Side-chain substitutions in a minibinder designed against an Rrf2 family regulator

The target was an Rrf2 family transcriptional regulator from Alphaproteobacteria.

Target sequence: MLSQRARYAIRAMFNVAPRAEPVSAARIAAEEAIPRKFLEAILADLKKAGLVESSRGALGGYRLARPGDEISFADVLRVVDGPLALAPCASRTAYRQCDDCRDVETCETRRTLLAVRDATAAILEGRHFGPSGDERPAACAMPPQDARVDS

Starting binder sequence: GIEVEHVPEDKLVFVHVYGKVSEEEFEEVKRLVRRLAKEYNAEEVRSMYDDKLEVHRFTLFLR

Backbone model:
Amino acid sequence: MLSQRARYAIRAMFNVAPRAEPVSAARIAAEEAIPRKFLEAILADLKKAGLVESSRGALGGYRLARPGDEISFADVLRVVDGPLALAPCASRTAYRQCDDCRDVETCETRRTLLAVRDATAAILEGRHFGPSGDERPAACAMPPQDARVDS
Amino acid sequence: GIEVEHVPEDKLVFVHVYGKVSEEEFEEVKRLVRRLAKEYNAEEVRSMYDDKLEVHRFTLFLR
């Protein structure tokens, strides 16, 4: 499942990508309903990874660091959530043996999770934040719209 | 806690509500938000809540 951090990161990228001018973290947070400090942490990670860049000044803000058609969903997810694998033993980039796996080469669970990982990665690596894909961004990244606050 | 953040460059006012608050405290926050919306002549007010971070926020979009 996508983490909340990943969902916020994707929404932030879709907010930033179509803009001709840099956009402030405050504007992104307001428009995308993302908690202010959480968004700033996400943007810092995206900047460190070279997916966005910031500009200085009173009207500074964020923009993509490279063309959106060169930034995939997978790039963003790896930055905020790490490897795309469902388990450590089913990672192609950060393999670690699972606690309950005795033989990695014959583990049916691992083989299945690798197949899922590969299928997922193919889709996510083919989806970008730019016009090179003709497909409109999916609306699956829903803002947290639960306004019921009874704690 | 309650934090009011005015961002004039972006024509925004945030009212952040951190952690759990009583019903009475939350009603006071809503009254504050309505007062600020009038004072700033806000065009729109939105609310959001993130249960994992325990943050409720009102956002006043200014003209």

All structures and effects on binding described here were predicted by computation, and none was measured in the laboratory.

1. The first variant, R46G, ranked far worse than the starting design. Binder Arg46, in strand 3, had only grazed target Ala30 and Glu31, yet the variant yielded no reliable complex. So slight a contact does not explain the result, although glycine may have destabilized the strand.

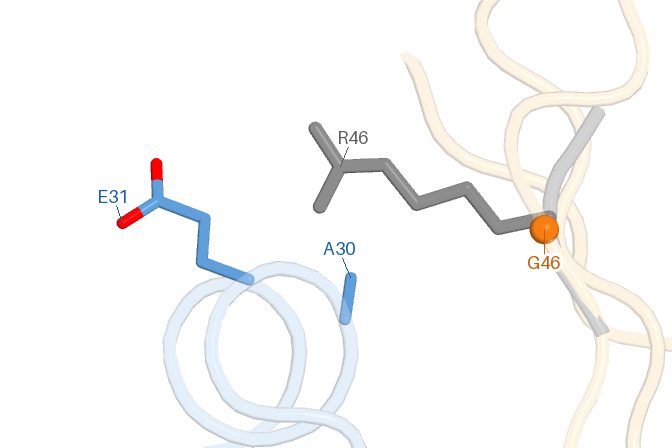
R46G overlaid on the earlier pose near target Ala30 and Glu31, with the old side chain gray, the new one orange and target residues blue. Here and below, any dashes link polar atoms that lie close in one sampled model; the description keeps to bonds found in a majority of the models.

2. V7A + R46K + T59L was predicted to be strongly deleterious. Binder Val7 (strand 1) had rested against target Ala26, and binder Thr59 (strand 4) against target Ala30. Shrinking the first and enlarging the second may have spoiled the fit to this helix, but the variant could not be placed with confidence and no substitution was isolated.

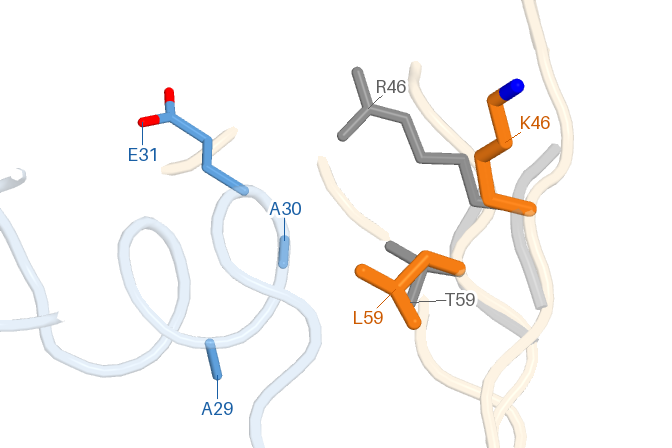
R46K and T59L overlaid on the earlier pose, with target Ala29, Ala30 and Glu31.

3. E9Y + R46K + M48A came out far behind in the prediction, again without a dependable binding mode. Binder Glu9, in a loop, had scarcely reached target Ala58, whereas binder Met48 (strand 3) had covered target Ala33 and Pro35. Losing that nonpolar cover was a plausible cause, though R46K, shared with the previous variant, could also have contributed.

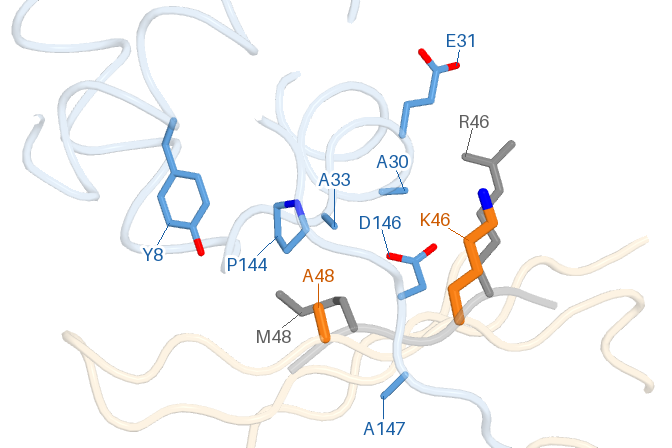
M48A and R46K, with target residues including Ala30, Glu31 and Ala33.

4. F61L ranked far worse. Binder Phe61, in strand 4, had lain against target Ala30, and with leucine the model found no convincing arrangement. Because leucine is also hydrophobic, the result suggested that the reach or flat face of the ring mattered.

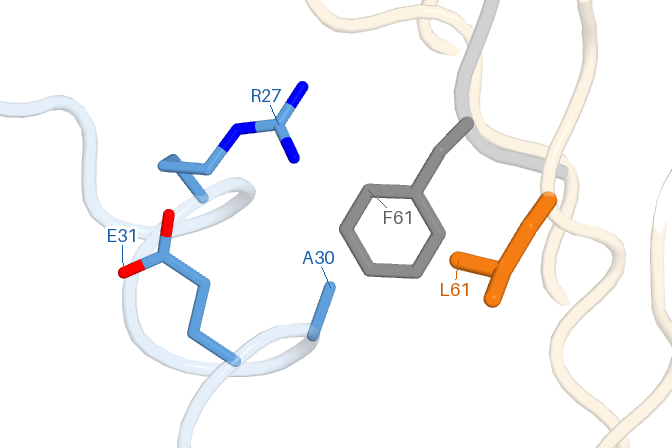
F61L with target Arg27, Ala30 and Glu31.

5. The prediction put F14Y far behind the running best, which was still the starting design. Binder Phe14, in strand 2, had contacted target Ala26 and Ala30, but the variant had no well-defined position on the target. The added hydroxyl may have been hard to accommodate against these small nonpolar side chains.

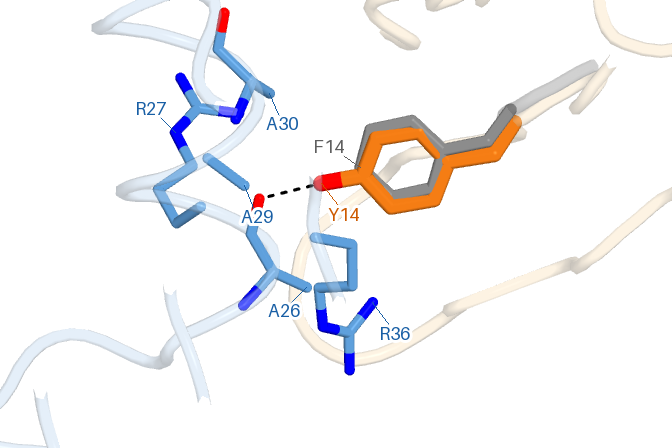
F14Y with target residues including Ala26, Ala29 and Ala30.

6. E5D was predicted to be highly deleterious. Binder Glu5, in strand 1, had formed a salt bridge with target Arg36, and the variant gave no trustworthy complex. Aspartate keeps the charge but is shorter by a methylene group, so it may have fallen short of the arginine.

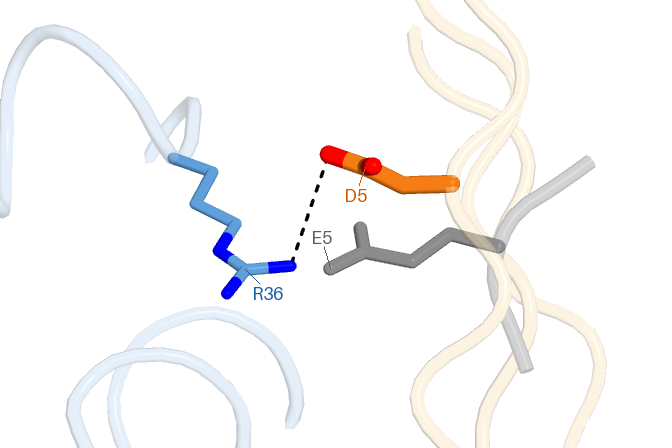
E5D with target Arg36.

7. D10E + L12I + L53P ranked worse. In a binder loop, Glu10 kept the hydrogen bonds that Asp10 had made to target Ser24 and, through the backbone, to Arg27, and added a salt bridge with that arginine. However, binder Ile12 (strand 2) touched only Arg27, where leucine had also met target Ala26 and Ala30. In another binder loop, Pro53 retained target Phe38 but lost Pro35, and the whole binder shifted. The lost packing may have outweighed the new charge pair.

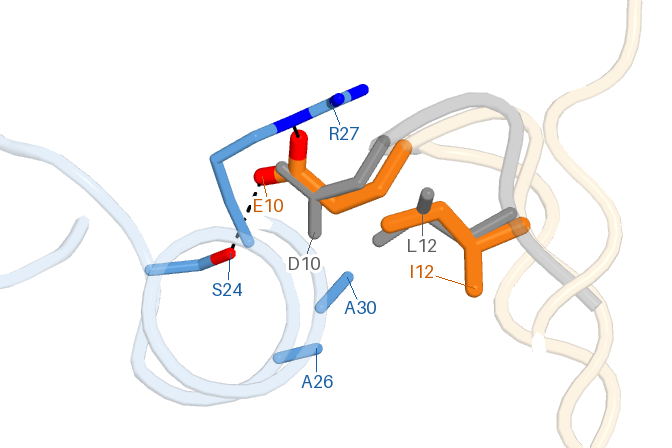
D10E and L12I with target Ser24, Ala26, Arg27 and Ala30.

8. K52Q was predicted to be beneficial and became the running best. Binder Gln52, in a loop, leaned on target Gln4 just as lysine had, so the contacts did not account for the gain. Removing a positive charge may have suited this region, since the same target helix carries Arg7.

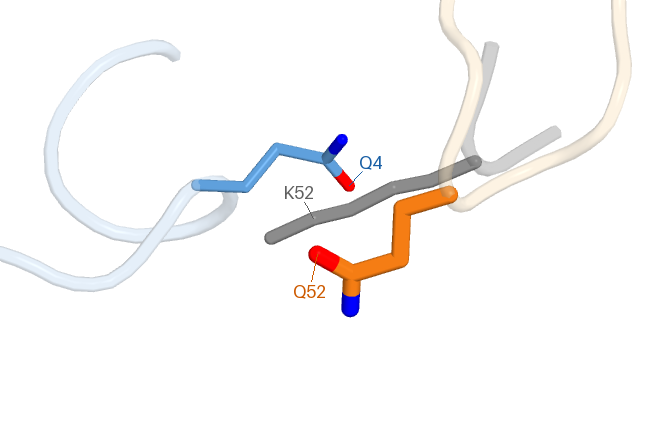
K52Q with target Gln4.

9. D10W + L12V + D50S came out far behind the new running best, with no credible complex predicted. Binder Asp10 had hydrogen-bonded to target Ser24 and Arg27, and binder Asp50 (strand 3) to target Gln4 and Tyr8. Removing both carboxylates probably disrupted this polar pairing, while valine offered less than binder Leu12 to cover the target's alanines. These effects could not be separated.

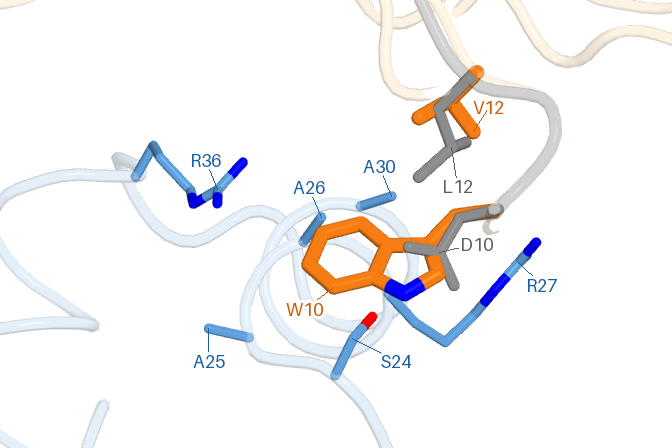
D10W and L12V overlaid on the earlier pose, with target residues including Ser24, Ala26, Arg27 and Ala30.

10. R46Q + L53E + R57F ranked worse. Binder Arg57, in strand 4, had hydrogen-bonded to the target backbone at Ala29 and Ile34; phenylalanine cannot do so, and instead sat against target Ala33, Ile34 and Pro35. Binder Glu53 and Met48 both lost target Pro35, and binder Gln46 remained marginal. New contacts elsewhere, including a salt bridge from binder Glu3 to target Lys37, apparently did not compensate.

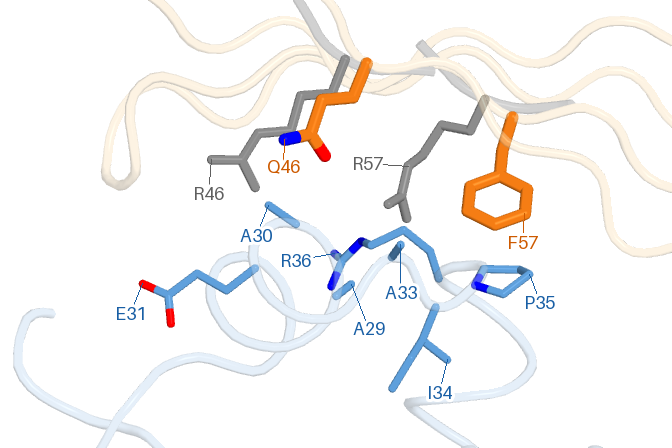
R57F and R46Q with target residues including Ala29, Ala30, Ile34 and Pro35.

11. Y18Q was predicted to be deleterious. Binder Tyr18, in strand 2, had only brushed target Lys37, and glutamine made no persistent contact. Binder His16 also lost its packing against target Arg36, which suggested that the tyrosine helped indirectly by supporting its neighbor on the strand.

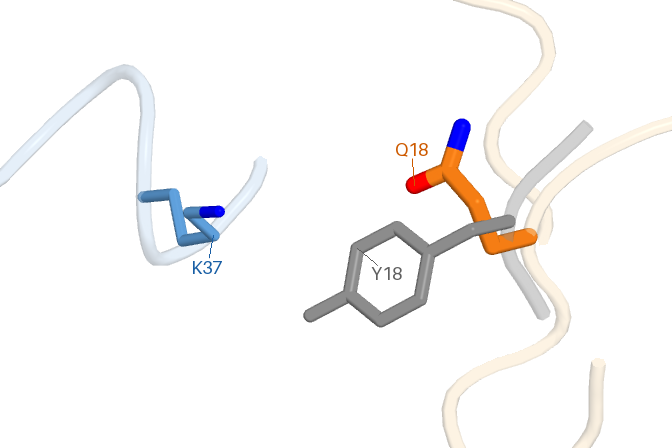
Y18Q with target Lys37.

12. M48F + R57Q + F61W came out ahead in the prediction and was carried forward, together with K52Q, as the running best. Binder Phe48 kept the methionine's contacts with target Ala33 and Pro35 and extended to Ile34 and Pro144. Binder Gln57 hydrogen-bonded to the target backbone at Ile34 and Arg36, rather than Ala29 and Ile34, while binder Trp61 spanned target Glu31 as well as Ala30. Elsewhere, binder Glu3 paired with target Lys37, and binder Phe14 and Val55 reached target Ala29 and Pro35, respectively. Broader aromatic packing with continued backbone bonding was a likely explanation, but no substitution could be credited alone.

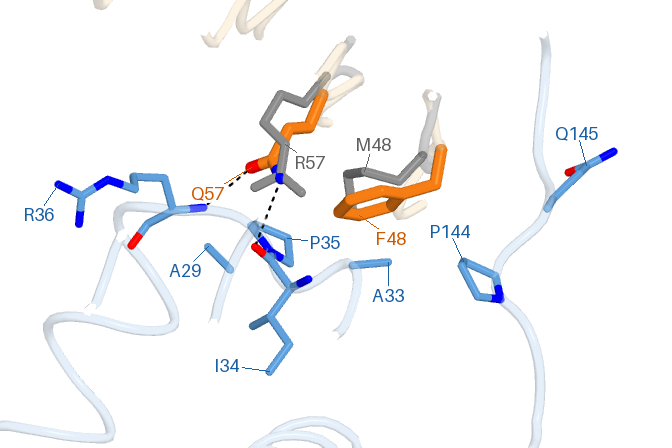
M48F and R57Q with target residues including Ala33, Ile34, Pro35, Arg36 and Pro144.

13. F14Q ranked far worse than this running best. Binder Phe14 had bridged target Ala26, Ala29, Ala30 and Arg36, of which glutamine retained only Ala30. Binder Leu12 lost target Ala26 and Ala30, and binder Phe48 lost target Ile34, although binder Asp10 and His16 gained polar contacts. Taken with F14Y, this suggested that the site favored a wholly nonpolar ring.

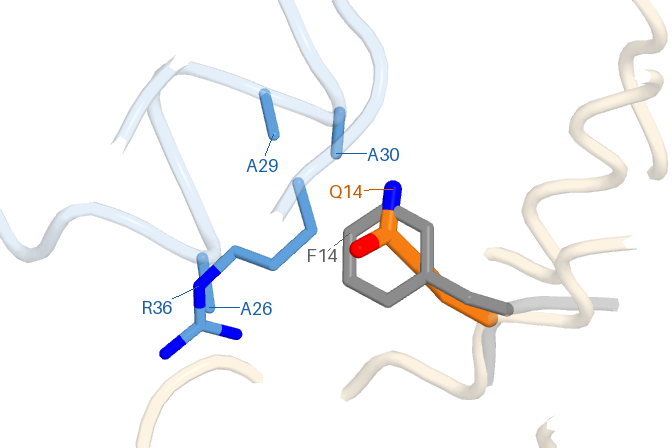
F14Q with target Ala26, Ala29, Ala30 and Arg36.

14. R34L + V45A + S47D was predicted to be neutral and was not retained. Binder position 34, in helix 1, had no stable target contact before or after. In strand 3, binder Val45 and Ser47 had just skimmed target Val149 and Asp146, respectively, and losing these faint contacts appeared to cost little.

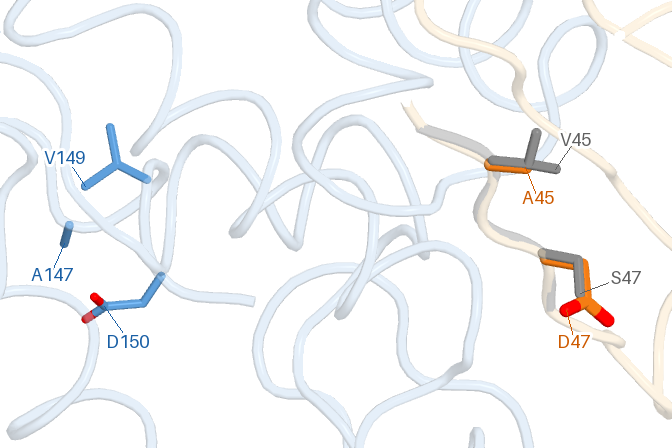
S47D and V45A with target Ala147, Val149 and Asp150.

15. R34Y ranked about level with the running best, which stayed in place. Like the arginine, binder Tyr34 did not consistently engage the target. A salt bridge appeared between binder Asp10 and target Arg27 but brought no evident predicted advantage.

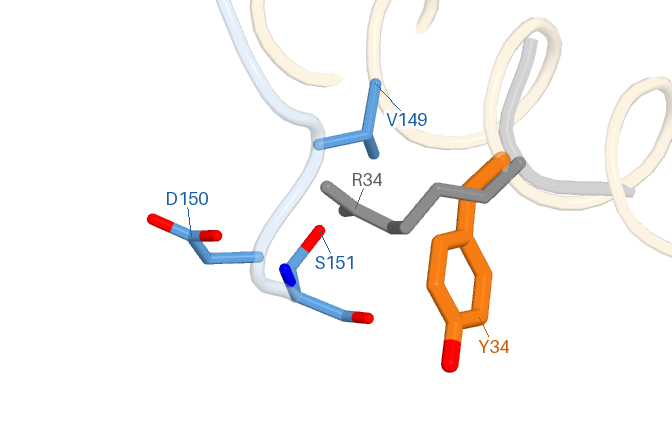
R34Y with target Val149, Asp150 and Ser151.

16. R34I came out essentially even in the prediction and was not adopted. Binder Ile34 also made no lasting contact with the target, consistent with a helix position outside the interface that tolerated charged, aromatic and aliphatic side chains.

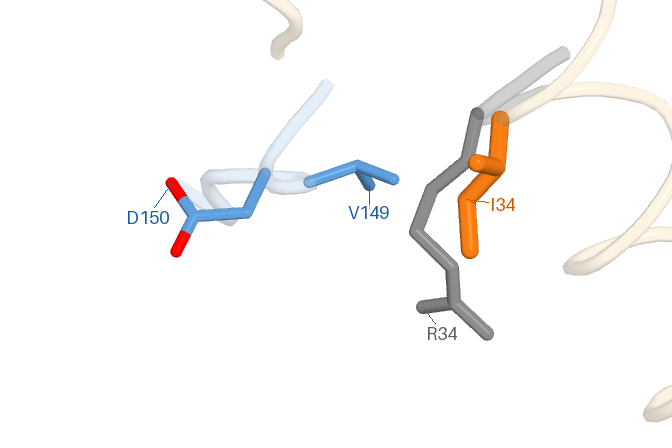
R34I with target Val149 and Asp150.

The best design overall was variant 12, carrying M48F + K52Q + R57Q + F61W. It ranked far better than the start, and its interface was predicted with confidence.

Final binder sequence: GIEVEHVPEDKLVFVHVYGKVSEEEFEEVKRLVRRLAKEYNAEEVRSFYDDQLEVHQFTLWLR

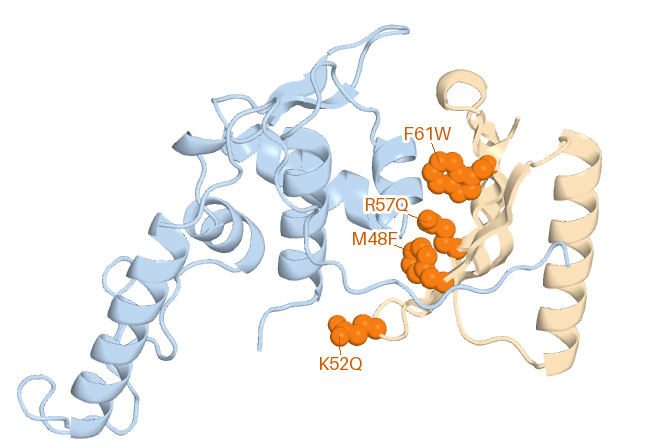
The final complex, with the target pale blue, the binder pale orange and side chains that differ from the start as orange spheres.

The predictions favored a binder that laid a largely nonpolar sheet face over target Ala26, Ala29 and Ala30 and the adjoining Ala33 to Pro35 loop. On the binder, this meant phenylalanine at 14 and a large aromatic at 61, supported by Val7, Leu12 and Thr59, with Phe48, Leu53 and Val55 gathered around target Pro35. Binder position 57 appeared to suit a hydrogen-bond donor able to reach the target backbone, and position 52 did better with glutamine than lysine.

Acidic binder residues complemented this core in the model: Glu5 with target Arg36, Glu3 with Lys37, Glu44 with Arg148, Asp10 with Ser24 and Arg27, and Asp50 with Gln4 and Tyr8. The predictions disfavored polar groups at binder position 14, leucine at 61, a shorter acid at 5, and the replacement of Arg46 by glycine or Tyr18 by glutamine, despite their slight contacts. Evidence against smaller side chains at binder positions 7, 12, 48 and 50 came only from combined substitutions, while changes at position 34 offered no predicted gain.